The target is a carbonic anhydrase from Corallococcus.

Target sequence: MIPLLRTVAALALLGTALPALAEDAHPAHPAVKPEAPPVTFHRLEQGNLRFTKGVARHPAQTIAVRNALASEQHPHAIVVACSDSRVPPELVFDQGLGELFVVREAGNELEPLALASIEYGVAHLGVRLIVIMGHESCGAVKTGLAIPDGQSAGSPYLDALVSSVKSNLTDAGLTDADRHDPKVVKAAHANVDAVTRQLTQRSELLKAKVDAGELAVVSAIYALDTGHVEFWHTEGLAPAKAPVTTTTRH

Starting minibinder sequence: DRLRVYLRASEKPVAIRILRKYPPGLDPDASLEEVYQALDDLDEDDFAAVYKENEAAGNNNIFFEEED

Structure prediction before any mutation:
Amino acid sequence: MIPLLRTVAALALLGTALPALAEDAHPAHPAVKPEAPPVTFHRLEQGNLRFTKGVARHPAQTIAVRNALASEQHPHAIVVACSDSRVPPELVFDQGLGELFVVREAGNELEPLALASIEYGVAHLGVRLIVIMGHESCGAVKTGLAIPDGQSAGSPYLDALVSSVKSNLTDAGLTDADRHDPKVVKAAHANVDAVTRQLTQRSELLKAKVDAGELAVVSAIYALDTGHVEFWHTEGLAPAKAPVTTTTRH
Amino acid sequence: DRLRVYLRASEKPVAIRILRKYPPGLDPDASLEEVYQALDDLDEDDFAAVYKENEAAGNNNIFFEEED
């Protein structure tokens, strides 16, 4: 251990004890205020692109970042995803500690505590972007398609999961080919669409934030083989292709 | 990818002026589609800076949109 304090203060006084202020505090991103949804969305796209190319940067994993997060967190996105072990949101989006607020359940389903976690991230952490991410070959979706109506999935809680998936797929217009697709792509897409609608249908808090333009929700599907995340549908931001009047302003 | 940042036509001249400051640069006569492509191609820190500059210049309406 080097007794360098004398040298440091030499002149300055260093405050340098103040170096504590700079000590290993090396922010990868401005962590203090949530970024606007388009900025956050672009970060997720770029992170996923790195993941698909095998050139992940592994941001925000240093000891300094971990220590800075001990007193508070400022995630820039909520990701609602499946519990499937192949779908870890931080890896898929190449995001680090403190960057995502993650809510995971089999089938990326919503139930009261999942919804409470999402509301917490929005109301208390100021998150402005929610990603509802399903994935191809989802086991919960496959099970919901395979188990006949009225047949138990083996326990009351598995029955609740299957019932939730089946409810989301009722009226989705799935063909026999869609139901037998080994990747269940259309069914997984329809399940994401249903979960996305449920956010504002079930939560007055989230609906108010979306209606105020303070919160955006995007739908997504992750492809297990390519690692690519396809995004569609946004709620809460004005349509980007709405006609624009280029009137003279005085 | 199916979502894009979208700009209104009145926002294009300001967006081009800002984007020209970033590699590889943008033609001052760029089409709206070329502007969207340049935005998509920005790294995340440059995108954040471009967004803030557009916002400060009164280009308030950057939206998500599915690509046709």
């Amino acid at each position: 251990m080097i007794p360098l304090l004398r040298t440091v203060a030499a002149l300055a006084l260093l405050g340098t004890a103040l170096p504590a202020l700079a000590e290993d505090a090396h922010p990868a991103h401005p962590a203090v205020k949530p970024e606007a949804p388009p900025v956050t969305f672009h970060r997720l796209e770029q992170g996923n692109l790195r993941f698909t190319k095998g050139v992940a940067r592994h941001p925000a994993q240093t000891i300094a970042v971990r220590n800075a997060l001990a007193s508070e967190q400022h995630p820039h996105a909520i990701v609602v995803a499946c519990s499937d072990s192949r779908v870890p949101p931080e890896l898929v989006f190449d995001q680090g500690l403190g960057e995502l607020f993650v809510v995971r359940e089999a089938g990326n389903e919503l139930e009261p505590l999942a919804l409470a976690s999402i509301e917490y991230g929005v109301a208390h952490l100021g998150v402005r972007l929610i990603v509802i991410m399903g994935h191809e070959s989802c086991g919960a979706v496959k099970t919901g398609l395979a188990i006949p109506d009225g047949q138990s999935a083996g326990s009351p809680y598995l029955d609740a999961l299957v019932s939730s998936v089946k409810s989301n797929l009722t009226d989705a217009g799935l063909t026999d080919a869609d139901r037998h697709d080994p990747k269940v792509v259309k069914a997984a897409h329809a399940n994401v669409d249903a979960v996305t609608r449920q956010l504002t249908q079930r939560s007055e808090l989230l609906k108010a934030k979306v209606d105020a333009g303070e919160l955006a929700v995007v739908s997504a599907i992750y492809a297990l083989d390519t690692g690519h995340v396809e995004f569609w549908h946004t709620e809460g931001l004005a349509p980007a292709k709405a006609p624009v009047t280029t009137t003279t302003r005085h | 990818d199916r979502l894009r940042v979208y700009l209104r036509a009145s926002e294009k001249p300001v967006a081009i002026r800002i984007l020209r400051k970033y590699p590889p640069g943008l033609d001052p006569d760029a089409s709206l589609e070329e502007v969207y492509q340049a935005l998509d191609d920005l790294d995340e820190d440059d995108f954040a800076a471009v967004y803030k500059e557009n916002e400060a210049a009164g280009n308030n309406n950057i939206f998500f949109e599915e690509e046709d």

Nothing here was measured experimentally; all structures and binding effects are computed predictions.

## Mutant 1: Asp45Glu, Tyr51Leu, Glu65Asp

In the binder's third helix, Asp45 forms a salt bridge with target Arg43, and Tyr51 rests against target Ala36, Pro38 and Val39. Glu65, in its second strand, grazes target Pro239. The predicted effect of changing all three is negative, so the starting design remains the incumbent. The mutant cannot be placed reliably on the target. Leucine may cover the nonpolar patch less well than an aromatic ring, but its role is not isolated.

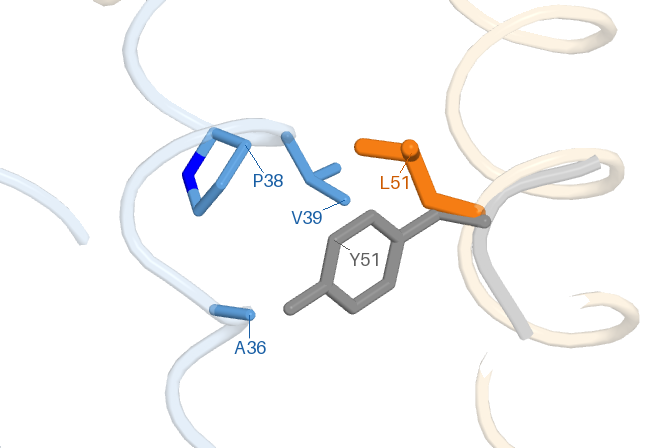
Tyr51Leu overlaid on the incumbent's pose, with the old side chain gray, the new one orange, and target Ala36, Pro38 and Val39 blue. Each close-up shows one of several predicted models, with close polar atoms joined by dashes; only those that persist from model to model count as bonds in the text.

## Mutant 2: Leu42Asn, Glu66Ser

Binder loop residue Leu42 makes a backbone hydrogen bond to target His42, while Glu66 in the second strand lies against target Trp232. Together the mutations have a negative predicted effect, and no dependable binding mode emerges. Serine may be too short to cover the tryptophan, though either change could be responsible.

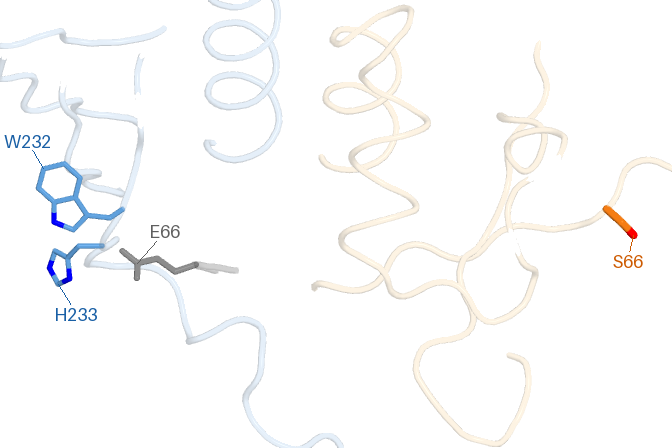
Glu66Ser overlaid on the incumbent's pose, beside target Trp232 and His233.

## Mutant 3: Asp1Asn, Phe63Tyr, Glu65Asp

The binder's N-terminal Asp1 hydrogen-bonds to target His228 but sits near the like-charged target Glu45. In the second strand, Phe63 covers target Leu237, Ala238 and Pro239, and Glu65 brushes that proline. The predicted effect is negative. These are conservative substitutions, yet the mutant's placement is uncertain, leaving no contacts to explain the result.

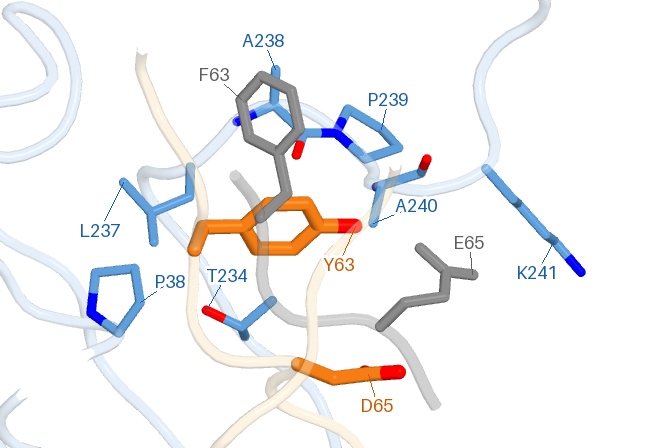
Phe63Tyr and Glu65Asp overlaid on the incumbent's pose, near target Leu237, Ala238 and Pro239.

## Mutant 4: Glu65Phe, Glu66Arg

This pair replaces neighbouring second-strand glutamates, Glu65 at the edge of target Pro239 and Glu66 against target Trp232. The predicted effect is again negative, with no trustworthy pose. The strand may tolerate the shift toward positive charge poorly, or the added ring may not fit.

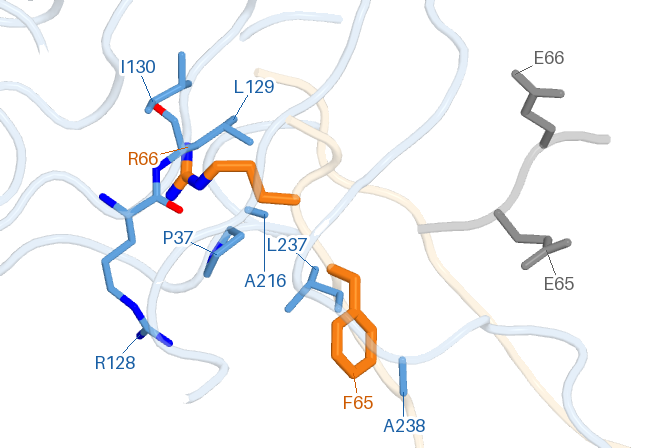
Glu65Phe and Glu66Arg overlaid on the incumbent's pose, with target Pro37, Arg128, Leu129 and Leu237.

## Mutant 5: Asp1Phe, Arg8Pro, Phe63Gly

Binder Asp1 bonds to target His228 close to target Glu45, loop residue Arg8 has no lasting target contact, and Phe63 lies across target Leu237 to Pro239. The predicted effect is strongly positive, and this mutant becomes the incumbent.

Phe1 only skims target Glu230, Phe231 and Trp232, Gly63 skims target Pro38, Ala240 and Lys241, and Pro8 stays unengaged. The binder shifts, however: its Leu3 gains a main-chain hydrogen bond with the backbone of target Phe231, while its Phe64 leaves target Leu237. Removing bulk and charge repulsion may let the strands seat better, and proline may stiffen the loop, but no single mutation can take the credit.

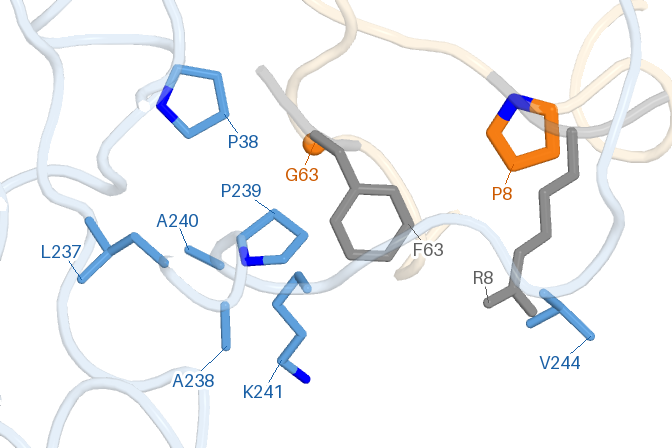
Phe63Gly and Arg8Pro, with target Pro38 and Leu237 through Lys241.

## Mutant 6: Arg2Lys, Val5Ile, Tyr51Met

In the new incumbent, Arg2 near the N-terminus pairs with target Glu45, first-strand Val5 meets target Pro38 and Phe41, and Tyr51 still covers target Ala36, Pro38 and Val39. A large negative effect is predicted, and the pose becomes unreliable. Both replacements of Tyr51 belong to lower-ranked mutants, which suggests its ring matters, although neither was made alone.

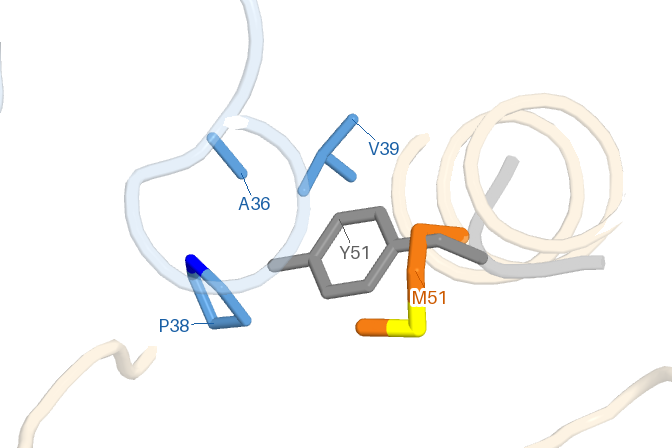
Tyr51Met beside target Ala36, Pro38 and Val39.

## Mutant 7: Tyr36Asp

Tyr36 sits in the binder's second helix without a steady target partner. Its mutation has a negative predicted effect. Aspartate finds no partner either, but the binder moves. Its Leu3 loses the backbone bond to target Phe231 and its packing with target Val218 and Trp232, while its Tyr6 and Phe64 pick up target Pro239 and Leu237, respectively. The tyrosine may help indirectly by supporting the binder's fold.

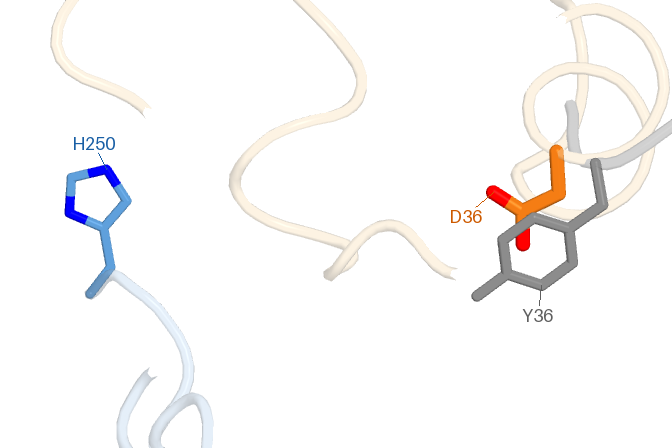
Tyr36Asp, shown with target His250.

## Mutant 8: Leu42Phe

Binder Leu42, whose backbone bonds to target His42, now changes alone. The predicted effect is strongly negative, and no convincing complex results. Phenylalanine offers the same backbone groups, so that bond does not explain the outcome. Taken with the earlier asparagine, this suggests that leucine's size and shape help position the loop.

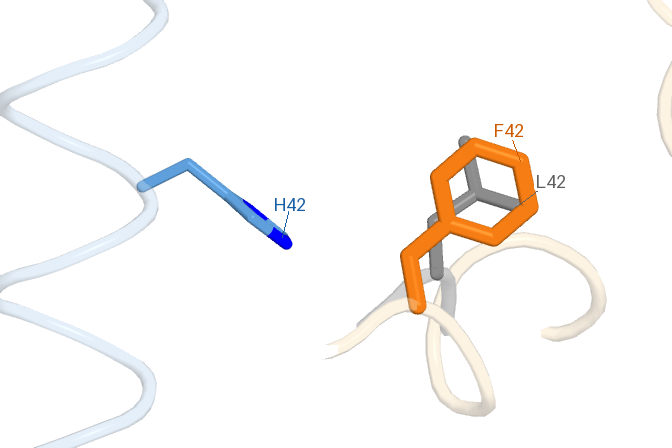
Leu42Phe overlaid on the incumbent's pose, next to target His42.

## Mutant 9: Tyr6Val

Tyr6, in the binder's first strand, leans on target Pro243. With valine there, the predicted effect is positive, and the mutation is carried forward. Val6 makes no persistent target contact, so the interface offers no direct explanation. Its β-branched side chain suits a strand and may steady the binder itself.

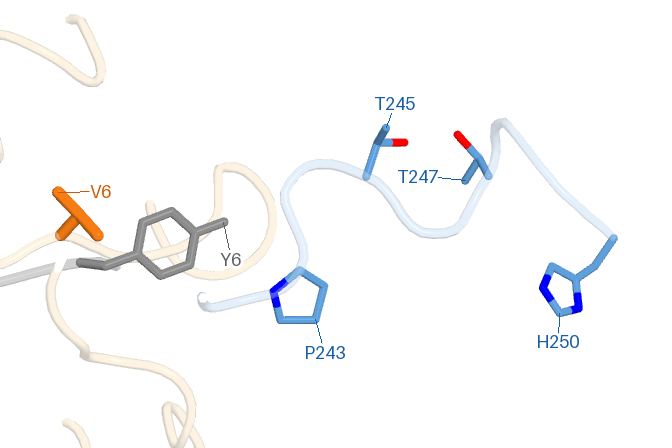
Tyr6Val, with target Pro243, Thr245, Thr247 and His250.

## Mutant 10: Leu39Glu, Glu44Gln, Phe47Ile

Leu39 in the binder's second helix just reaches target His42. In the third helix, Glu44 forms salt bridges with target Arg43 and Arg50, and Phe47 nestles against target Pro38, Val39 and His42. The combination has a strongly negative predicted effect and cannot be placed with confidence. Glutamine lacks the charge to complement the arginines and isoleucine lacks the broad ring, so either could contribute, as could the new charge at binder position 39.

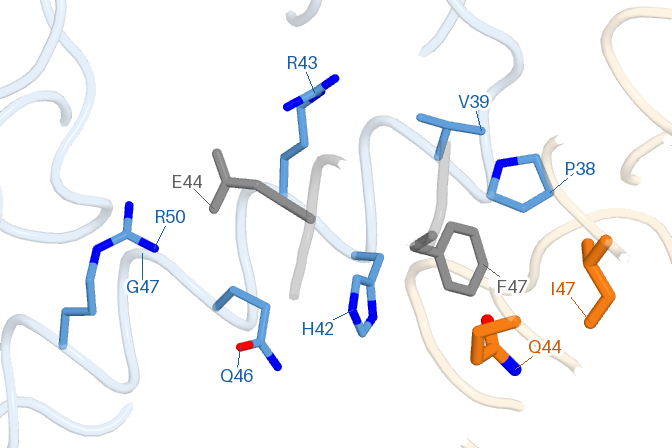
Glu44Gln and Phe47Ile overlaid on the incumbent's pose, with target Val39, His42, Arg43 and Arg50.

## Mutant 11: Asp43Leu, Glu44Asp

Binder loop residue Asp43 lightly contacts target His42 and Gln46, just before Glu44 and its bridges to target Arg43 and Arg50. Here too the predicted effect is large and negative, with the binding mode unresolved. Aspartate at position 44 keeps the charge but may lack the reach; the loop mutation could equally be the cause.

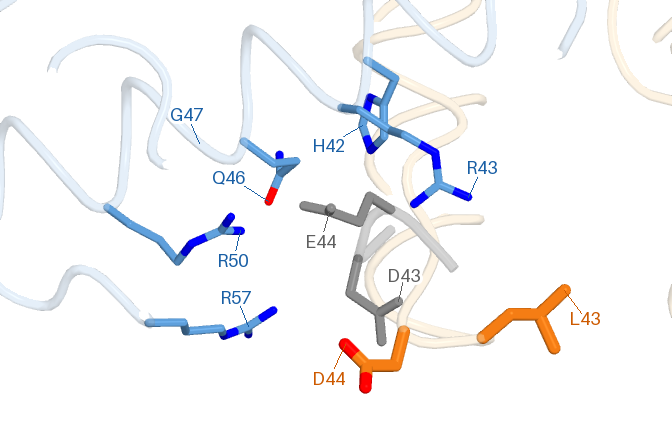
Glu44Asp and Asp43Leu overlaid on the incumbent's pose, with target His42, Arg43, Gln46 and Arg50.

## Mutant 12: Phe1Gly, Asp40Arg

In the incumbent, Phe1 lies against target His189 and Trp232. Second-helix Asp40 makes a backbone hydrogen bond to target Gln46 but places its negative charge near target Glu45. The predicted effect is positive, giving a new incumbent.

Gly1 merely brushes target Glu230 to Trp232, and Arg40 does the same at target His42 and Gln46. As the pose shifts, binder Phe64 gains a backbone-to-backbone bond with target Leu237, and binder Leu3 and Val6 reach target Thr234 and Pro239, respectively. Some packing is lost, including that of binder Phe47 with target Pro38. Relief of charge repulsion is a plausible reason, though a less bulky terminus may also help.

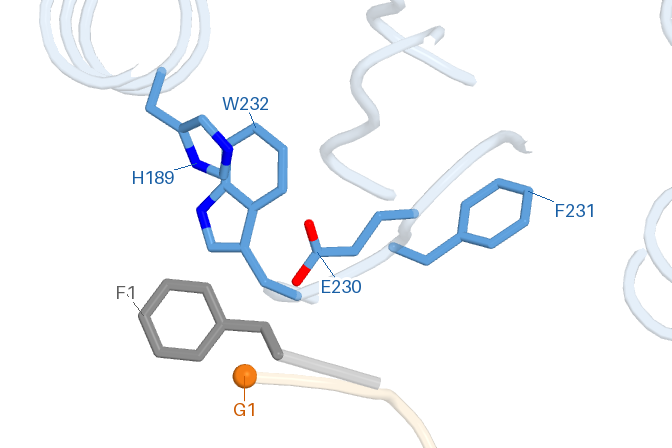
Phe1Gly, with target His189, Glu230, Phe231 and Trp232.

## Mutant 13: Asp43Leu

Binder Asp43, still at the fringe of target His42 and Gln46, is mutated with Glu44 left intact. On its own, the change has a strongly negative predicted effect and leaves no credible pose. Such slight contacts hardly explain this; the aspartate may instead cap the start of the third helix, which leucine cannot do. This mutation could therefore account for mutant 11 without any help from Glu44Asp.

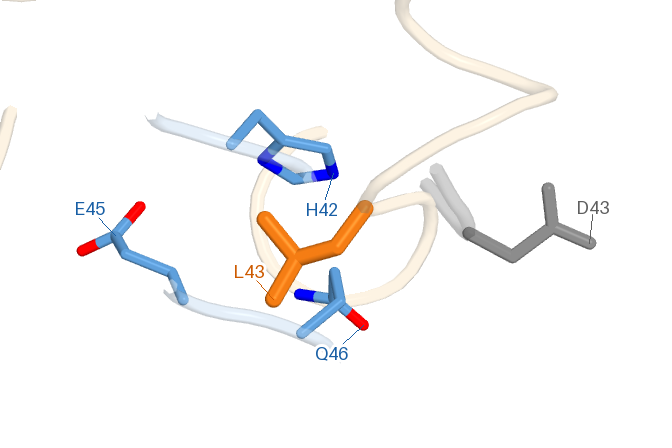
Asp43Leu overlaid on the incumbent's pose, near target His42, Glu45 and Gln46.

## Mutant 14: Asn61Val, Gly63Leu

Binder loop residue Asn61 hydrogen-bonds to the backbone of target Ala240, and Gly63 grazes target Pro38, Leu237 and Pro239. The predicted effect comes out negative. Val61 loses the bond and only brushes target Pro38. Leu63 settles against target Pro37, Pro38 and Phe41, but the binder shifts and its Phe64 loses target Pro38. Leucine may compete with its neighbour for that surface, though the missing hydrogen bond could matter as much.

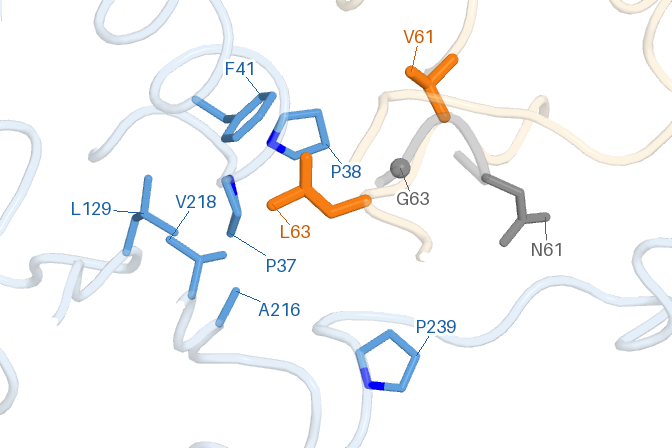
Gly63Leu and Asn61Val, with target Pro37, Pro38, Phe41 and Pro239.

## Mutant 15: Ala48Phe, Phe64Asp

Third-helix Ala48 sits at the margin of target Glu35, Val39 and Arg43. Second-strand Phe64 fits against target Pro38, Phe41 and Leu237, and its backbone pairs with those of target Leu237 and Ala238. The prediction is a large negative effect. The binder adopts a different pose, with Phe48 on target Val39 and Asp64 hydrogen-bonded to target His233. A carboxylate is a poor match for the hydrophobic patch and is the likelier cause, but it is not tested alone.

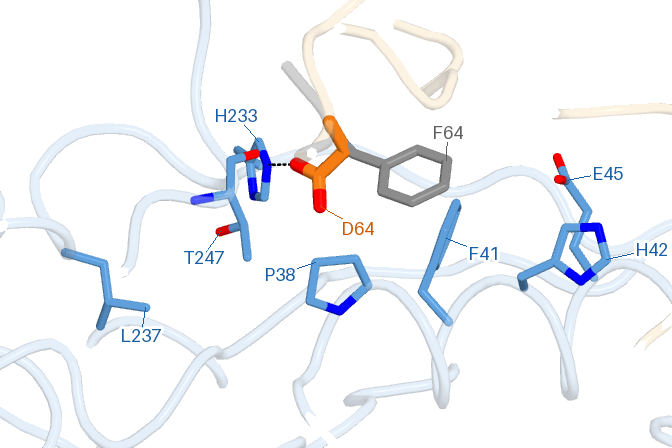
Phe64Asp, with target Pro38, Phe41, His233 and Leu237.

## Mutant 16: Phe64Ile, Glu66Tyr

Binder Phe64 occupies that same patch, while Glu66 lies along target Trp232 and His233, hydrogen-bonding to the histidine and to the backbone of target Thr234. The predicted effect is strongly negative. Ile64 keeps the same packing partners and backbone bonds, whereas Tyr66 retains only the contact with target Trp232. That points toward the glutamate's lost interactions, although isoleucine may also fill the patch less well.

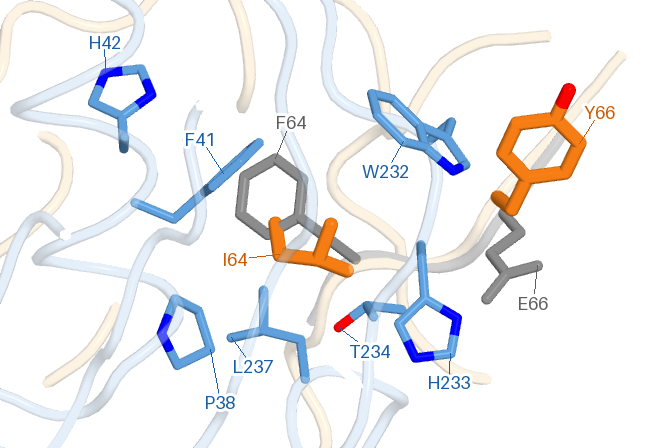
Phe64Ile and Glu66Tyr, with target Phe41, Trp232, His233, Thr234 and Leu237.

## Mutant 17: Asp45Trp

Asp45, in the binder's third helix, is salt-bridged to target Arg43. Substituting tryptophan has a negative predicted effect. The ring finds no stable partner, and in the shifted pose binder Glu44 also loses its bridge to that arginine. Gains elsewhere, such as binder Val5 against target Phe41, apparently do not offset the lost charge pairing.

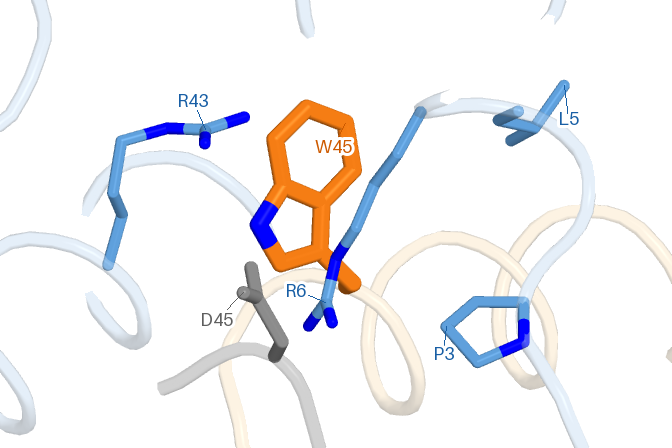
Asp45Trp, with target Pro3, Leu5, Arg6 and Arg43.

## Mutant 18: Arg40Lys, Ile62Met

Binder Arg40 makes glancing contact with target His42 and Gln46, as loop residue Ile62 does with target Pro38. The predicted effect is essentially neutral, and the incumbent stays. Lys40 gains a salt bridge to target Glu45 and a backbone bond to target Gln46, while Met62 skims target Pro38 and Lys241. The pose shifts, and binder Phe64 loses its backbone bond to target Leu237, so gains and losses may cancel.

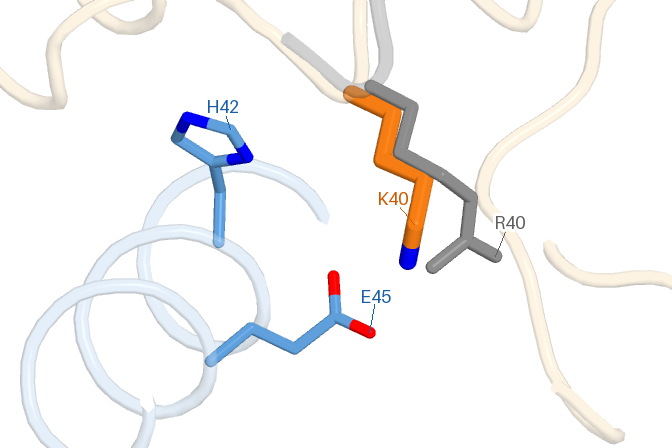
Arg40Lys beside target His42 and Glu45.

## What the predictions favor

The best design in the series is mutant 12, which ranks far above the start and has a confidently predicted interface. Relative to the start, it carries Asp1Gly, Tyr6Val, Arg8Pro, Asp40Arg and Phe63Gly.

Final sequence: GRLRVVLPASEKPVAIRILRKYPPGLDPDASLEEVYQALRDLDEDDFAAVYKENEAAGNNNIGFEEED

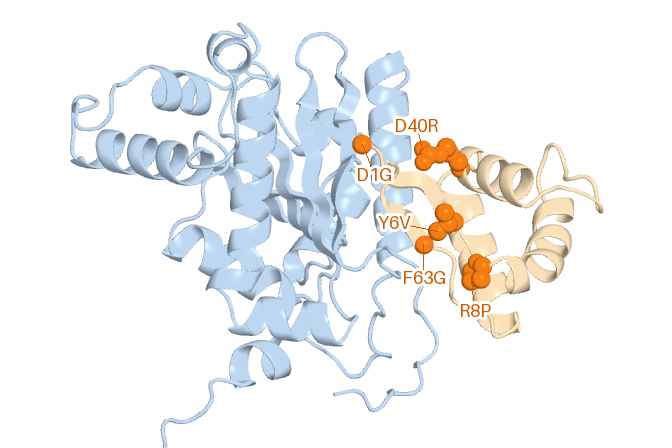
The whole final complex, with the target pale blue, the binder pale orange, and side chains that differ from the start as orange spheres.

Along the target's helix, the predictions favor acids beside aromatic rings. Binder Glu44 pairs with target Arg43 and Arg50, and Asp45 shares target Arg43. Binder Phe47 covers target Val39 and His42, and Tyr51 covers target Ala36, Pro38 and Val39. The preceding binder loop does best with Leu42 and Asp43, where single mutations carry large predicted costs despite sparse contacts.

On the binder's strands, the predictions favor hydrophobic side chains supported by hydrogen bonds. Leu3 meets target Phe41 and Phe231 through Thr234, and Val6 meets target Pro239. Phe64 fills the patch of target Pro38, Phe41 and Leu237 while pairing with the target's backbone. Flanking it, binder Asn61 bonds to target Ala240, and Glu66 to target His233 and Thr234.

Glycine at binder positions 1 and 63 and a basic residue at 40 are also favored, although that evidence comes only from combined mutations. The predictions argue against removing the acids that face the target's arginines, putting charge into the hydrophobic patch, or trading hydrogen bonds for extra bulk.